The surface that this nanobody covered on its target, an acylphosphatase from a flowering plant, was mostly the exposed side of a helix, together with a neighbouring loop. It offered a mixture of polar, acidic and hydrophobic side chains.

Target sequence: MTTQSATDPSPSPPTKTVRILIKGRVQGVFYRNWTIENATQLGLKGWVRNRRNGSVEALFSGDPDKVQEMEQRCRRGPPDALVTGFDVSPCNEDPGTGFERRPTV

Starting nanobody: QVQLQESGGGLVQAGGSLRLSCAASERTSDILTMGWFRQGPGKEREFAAAIGWYSGITYYADSVKGRFTISRDNDKNTVYLQMNSLKPDDTAVYYCAAAKRPSGNYYYLEGFYDYWGQGTQVTVSS

Co-folded model of the target and the binder:
Amino acid sequence: MTTQSATDPSPSPPTKTVRILIKGRVQGVFYRNWTIENATQLGLKGWVRNRRNGSVEALFSGDPDKVQEMEQRCRRGPPDALVTGFDVSPCNEDPGTGFERRPTV
Amino acid sequence: QVQLQESGGGLVQAGGSLRLSCAASERTSDILTMGWFRQGPGKEREFAAAIGWYSGITYYADSVKGRFTISRDNDKNTVYLQMNSLKPDDTAVYYCAAAKRPSGNYYYLEGFYDYWGQGTQVTVSS
Repeated sequence: MTTQSATDPSPSPPTKTVRILIKGRVQGVFYRNWTIENATQLGLKGWVRNRRNGSVEALFSGDPDKVQEMEQRCRRGPPDALVTGFDVSPCNEDPGTGFERRPTV
Repeated sequence: QVQLQESGGGLVQAGGSLRLSCAASERTSDILTMGWFRQGPGKEREFAAAIGWYSGITYYADSVKGRFTISRDNDKNTVYLQMNSLKPDDTAVYYCAAAKRPSGNYYYLEGFYDYWGQGTQVTVSS
């Protein structure tokens, strides 16, 4: 069993996982496809879905700097979106192996 | 199935410009990535540019950065390649390509793309 010293933090890449709820005029503006393309470009795992209350919900997991960048992108969203609420929560859900669209709930 | 038709090729003098167009059939709703490849005389086909259809995120080969611009018009189901400051080395058949999935890091690979156009010739004279 090898131990890591405080001066050798690199062997395991850190992973950040967040759940995001996005409120506003965010459905019917291609938010989910926009999200899939952005998350894939950033190398993130997780999913995106519509909720029946009109919001968009997503889970993003990966490199903390890339998760932070994705959060910033989602605050703006696709061009026709109007984001009026944005809730980020830490999450330990298994993100799966890629980035997918999930059914509306 | 999706059909891609390129247009806008032709003969142009070095330093000039051309705009290529690639029109897709009305069944493009499941297309997430569009791209351009080119094949010069005696060379293998190579990646030139790609765009995420919904995100607008663009990708360029180093050989064309700063000179070529890829864009799309959602209303016309069309992707464009604006080619400026053309050089004789840009002479090639240019192919439009499309994929049903986001590219990630795979935008430069021919095998990533599901659909291909017939190609349009661009010839840049000195």

All structures and binding effects described here were computed, and none was measured. Residues are numbered sequentially along each chain, without an antibody scheme.

At the start, the binder's L32 in CDR1 rested on target N33. From CDR2, Y54, S55 and I57 covered target F30, N33, E37, N38 and Q41, while P102 in CDR3 lay against target I36, E37 and T40. Each design introduced swaps into the incumbent, the best binder so far.

The first design combined W53R and I57T in CDR2, where W53 had grazed target E37 and I57 had lain against target N38 and Q41. The pair was predicted to be very harmful and was dropped. The binder could no longer be placed with confidence. Loss of hydrophobic surface may have contributed, but neither swap could be blamed individually.

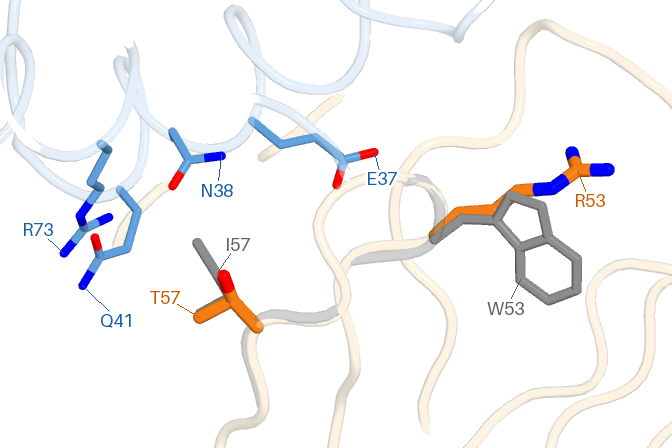
W53R and I57T are laid onto the earlier pose near target E37, N38 and Q41, with old side chains in gray, new ones in orange and target residues in blue. Throughout, dashed lines are the polar contacts of just the one model drawn; only those that persist from model to model count as bonds in the text.

Another CDR2 design paired I57F, at the contact with target N38 and Q41, with Y59F, at a tyrosine that just reached target Q41. By the model, it was less likely to bind. No reliable pose emerged, so a poor fit of the larger ring at position 57 remained a conjecture.

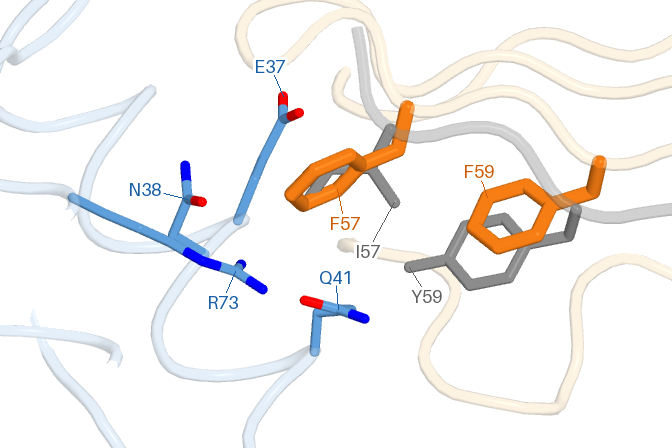
I57F and Y59F are shown with target E37, N38, Q41 and R73.

T28I changed a CDR1 residue with no lasting target contact, and G104L changed a CDR3 glycine that brushed target T40. Together they were expected to hurt badly. The binder's position became uncertain, leaving no contacts to explain the result.

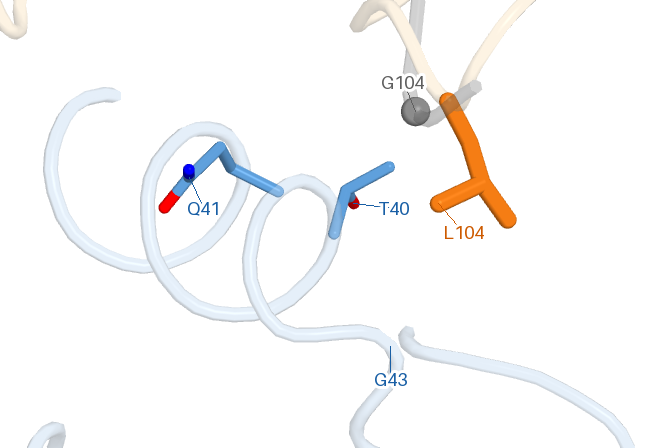
G104L is shown beside target T40, Q41 and G43.

Y54W enlarged the CDR2 tyrosine that lay across target F30, N33 and E37 and made a backbone hydrogen bond to E37. The modelled interaction got weaker, and the starting nanobody remained the incumbent. Tryptophan kept the same partners and the hydrogen bond, so the contacts did not explain the loss, although its broader ring may have fitted less comfortably.

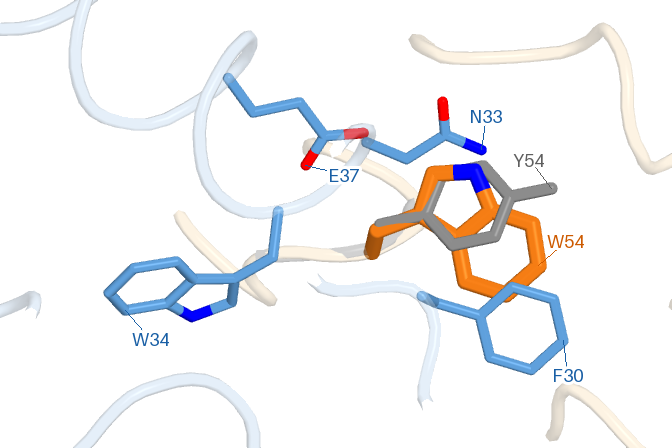
Y54W is shown among target F30, N33, W34 and E37.

In CDR1, L32F replaced a leucine whose only partner was target N33. The modelled interface improved, and this design became the incumbent. F32 kept that contact and also reached target I36 and E37, while the binder's Y54 gained a hydrogen bond to N33. The flat ring probably covered more of the helix than leucine could.

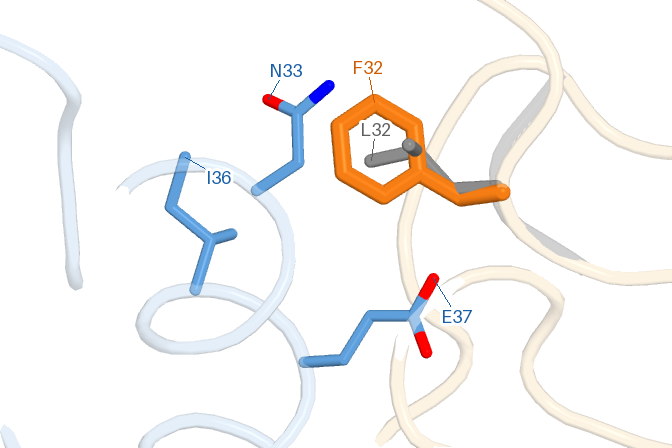
L32F is shown with target N33, I36 and E37.

With F32 in place, W53R was combined with G111D. W53 now made a backbone hydrogen bond to target E37, whereas G111 in CDR3 had no persistent partner on the target. The design was much less likely to bind, by the model. It had no dependable pose from which to separate the effects of the two new charges.

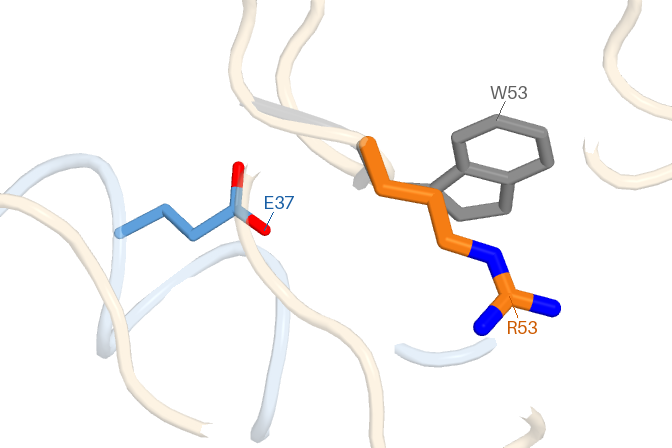
W53R is overlaid on the earlier pose beside target E37.

Y54R and G56R brought two arginines into CDR2. Y54 had covered target F30, N33 and E37, with hydrogen bonds to N33 and E37, and G56 had skimmed E37. The swaps were predicted to be severely harmful, and no convincing complex formed. Positive charge near the target's glutamate apparently did not make up for the tyrosine, though the lost glycine could also have mattered.

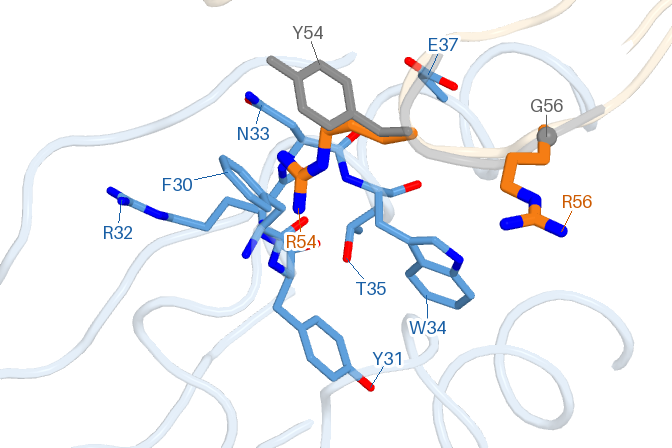
Y54R and G56R are laid onto the earlier pose near target F30, N33, W34 and E37.

G52A added a single methyl group to a CDR2 glycine in faint contact with target E37. It was expected to hurt greatly. The binder lacked a trustworthy placement, so the cause was unclear. Glycine permits backbone shapes that other residues resist, and the loop may have benefited from that freedom.

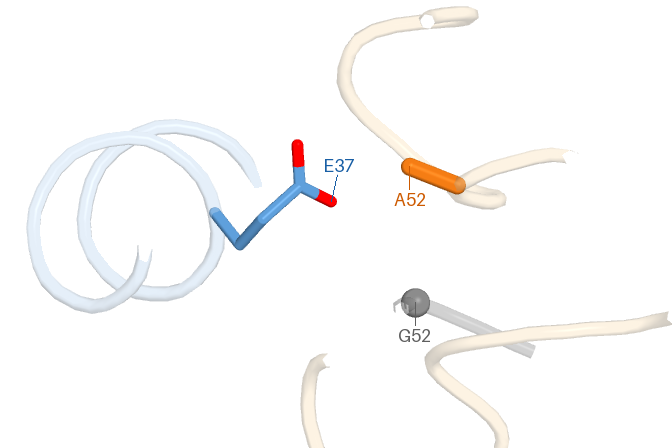
G52A is shown next to target E37.

P102E replaced the CDR3 proline that sat on target I36, E37 and T40. The modelled interaction got far weaker, and the pose became unreliable. A plausible reason was that the swap removed a nonpolar ring while bringing a negative charge close to the target's own E37.

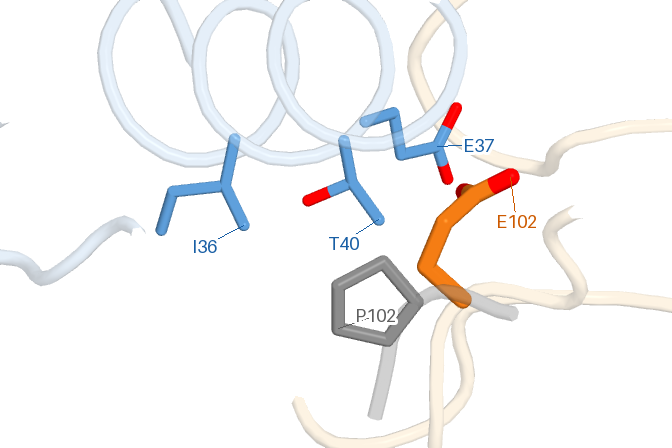
P102E is shown with target I36, E37 and T40.

Y54H and S55N altered adjacent CDR2 residues: the tyrosine spanning target F30, N33 and E37, and the serine that held E37 through backbone and side-chain hydrogen bonds. The modelled interface deteriorated sharply, leaving no clear pose. A smaller ring and a longer polar side chain may together have disturbed the close fit around the glutamate.

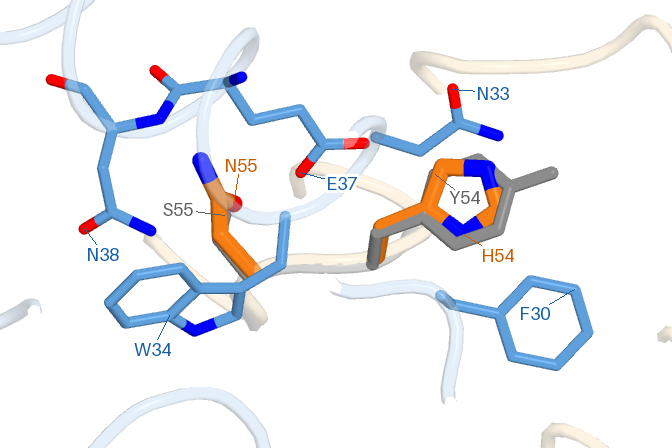
Y54H and S55N are overlaid on the earlier pose with target F30, N33, E37 and N38.

W53R was next paired with I57S. In the incumbent, W53 had a backbone hydrogen bond to target E37, and I57 leaned on target Q41. The combination was predicted to be harmful. R53 kept the backbone bond and S57 hydrogen-bonded to Q41, but the binder's F32 lost its contact with E37. The new polar bond seemingly did not repay the lost packing.

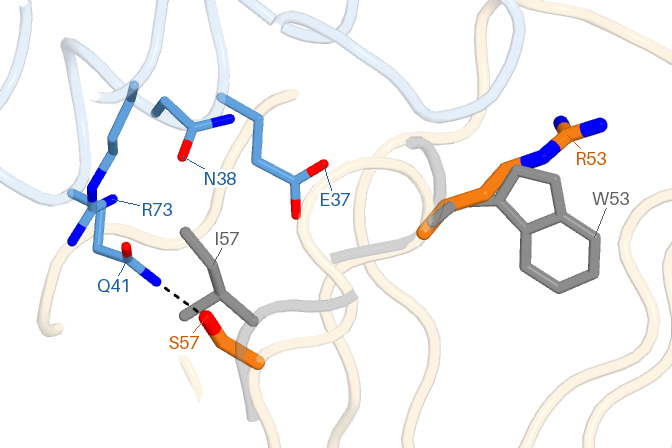
W53R and I57S are shown near target E37, N38 and Q41.

S55K and I57T exchanged the serine bonded to target E37 and the isoleucine resting on target Q41. By the model, binding became far less likely, and the binder found no well-defined position. Lysine can pair with glutamate, but it was probably too long to reproduce serine's close hydrogen bond. The share owed to I57T was unknown.

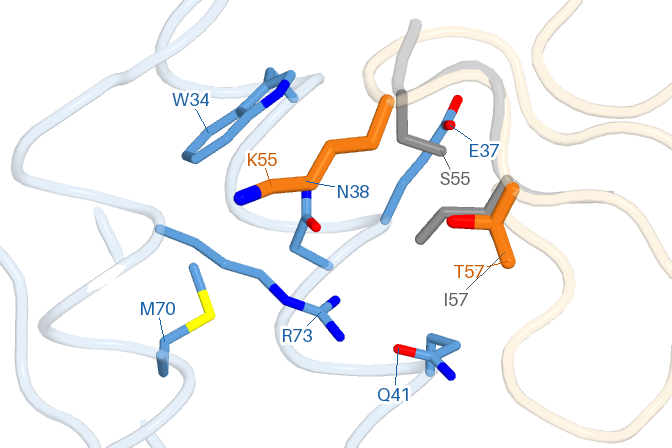
S55K and I57T are laid onto the earlier pose near target W34, E37, N38 and Q41.

S55Y put a large ring in place of that same serine at target E37, while Y59F removed a hydroxyl from a residue at the fringe of target Q41. These swaps were expected to hurt considerably, and the L32F design stayed the incumbent. Without a reliable pose, crowding at position 55 was only a reasonable suspicion.

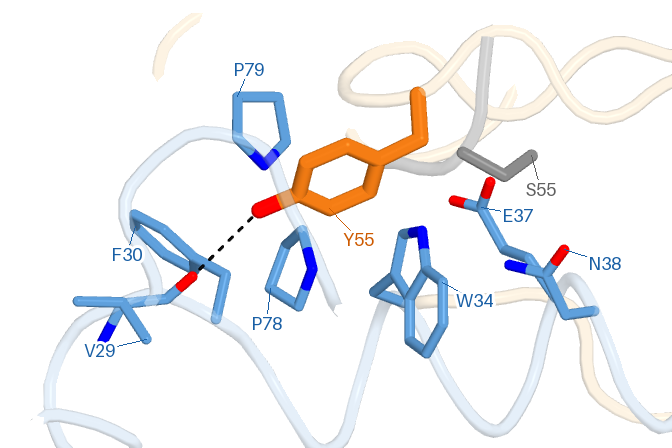
S55Y is shown among target F30, W34, E37 and N38.

In CDR1, S29D changed a serine that lightly touched target N33, and F32H changed the ring lying on target N33, I36 and E37. The pair was predicted to be helpful, and both swaps passed into the incumbent. D29 remained marginal. H32 no longer reached I36, but it stayed against N33 and E37 and added a hydrogen bond to E37. A ring able to donate a hydrogen bond plausibly suited this polar patch, although a contribution from D29 could not be excluded.

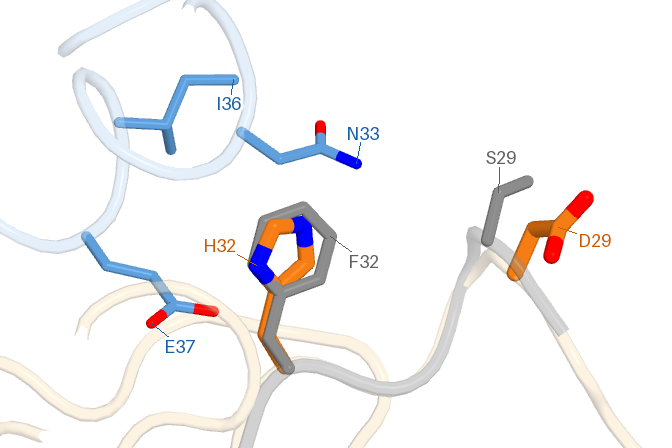
S29D and F32H are shown with target N33, I36 and E37.

P102K placed a lysine where the CDR3 proline had met target I36, E37 and T40. The modelled interaction got weaker. K102 made no stable contact, even with the acidic E37, though the binder's R101 now settled against I36. A flexible, charged chain appeared to be a poor substitute for the proline's packing.

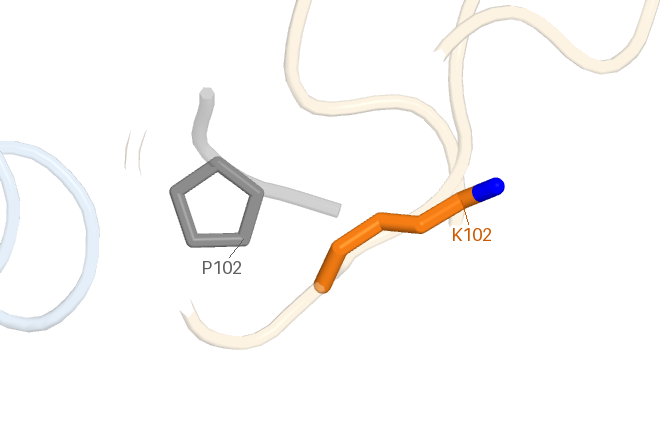
P102K is shown with the old binder laid onto the new pose and no target residue near enough to be drawn.

G52H and W53N changed the CDR2 glycine that grazed target E37 and the tryptophan that made a backbone hydrogen bond to it. The modelled interface deteriorated. H52 pressed against E37, but N53 scarcely reached it, and the binder's S55 lost its packing there. The loop may have shifted around the glutamate. Because a pose survived with histidine, simple lack of room was an unconvincing explanation for the earlier G52A result.

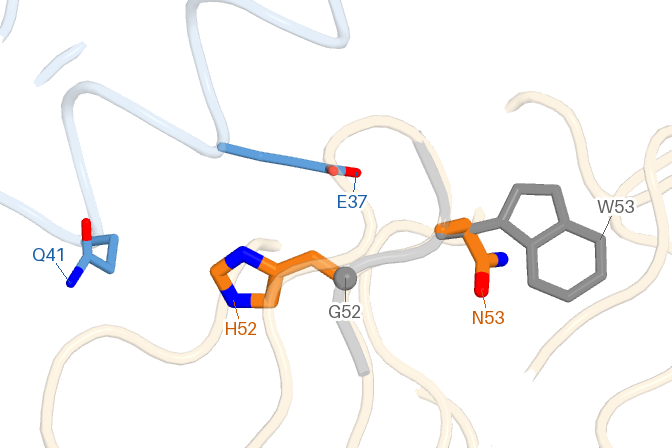
G52H and W53N are shown beside target E37 and Q41.

G56K altered a CDR2 glycine that by now had no regular target contact, and P102N replaced the proline on target I36, E37 and T40. This design was less likely to bind, by the model. K56 found no steady partner, and N102 engaged only T40, through packing and a hydrogen bond. The binder's Y54 gained contact with target W34, but the narrower coverage at position 102 probably outweighed that gain.

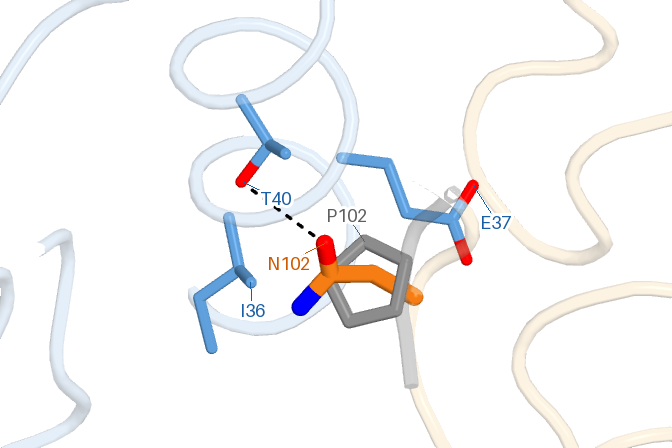
P102N is shown with target I36, E37 and T40.

P102F and G104Q came together in CDR3, replacing the proline on target I36, E37 and T40 and the glycine at the edge of T40. The modelled interaction got stronger, and the design became the incumbent. F102 lay along target E37, T40 and Q41, while Q104 rested on T40 and hydrogen-bonded to its backbone. The binder's W53 lost its backbone bond to E37. Aromatic packing and the new polar contact presumably more than compensated, but neither swap was tested alone.

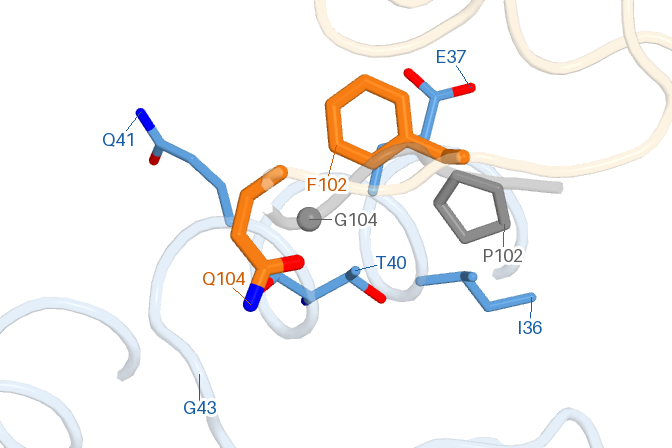
P102F and G104Q are shown with target I36, E37, T40, Q41 and G43.

That design was the best overall, differing from the start by S29D, L32H, P102F and G104Q. By the model, it was far more likely to bind than the starting nanobody, and its interface was predicted with confidence.

Final nanobody: QVQLQESGGGLVQAGGSLRLSCAASERTDDIHTMGWFRQGPGKEREFAAAIGWYSGITYYADSVKGRFTISRDNDKNTVYLQMNSLKPDDTAVYYCAAAKRFSQNYYYLEGFYDYWGQGTQVTVSS

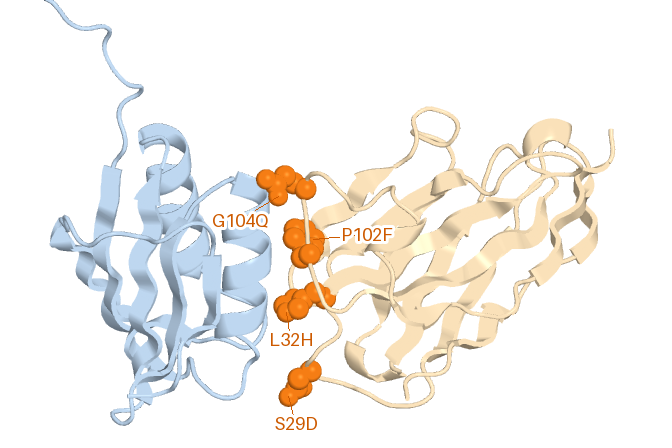
The whole final complex is shown with the target in pale blue, the binder in pale orange and the side chains that differ from the start as orange spheres.

The predictions favored a binder that surrounded target E37 with hydrogen bonds and laid rings along the helix on either side. Binder position 32 preferred a ring, with histidine, accompanied by D29, faring best; in the final complex it covered target N33, I36 and E37 and bonded to E37. CDR2 did best unchanged, with tyrosine at 54 against target F30, N33 and E37, a small hydroxyl side chain at 55 for E37, and isoleucine at 57 over target N38 and Q41. In CDR3, the favored combination was a nonpolar ring at 102 and a glutamine at 104 that reached the backbone of target T40.

The clearest things to avoid, each predicted to be harmful on its own, were alanine at binder position 52, tryptophan at 54 and a charge of either sign at 102. Every design that replaced the binder's W53, S55 or I57 also lost ground, though always with another swap present. No added lysine or arginine yielded a better design, despite the glutamate at the centre of the site. In the model, this surface favored close packing and well-placed neutral hydrogen-bond donors.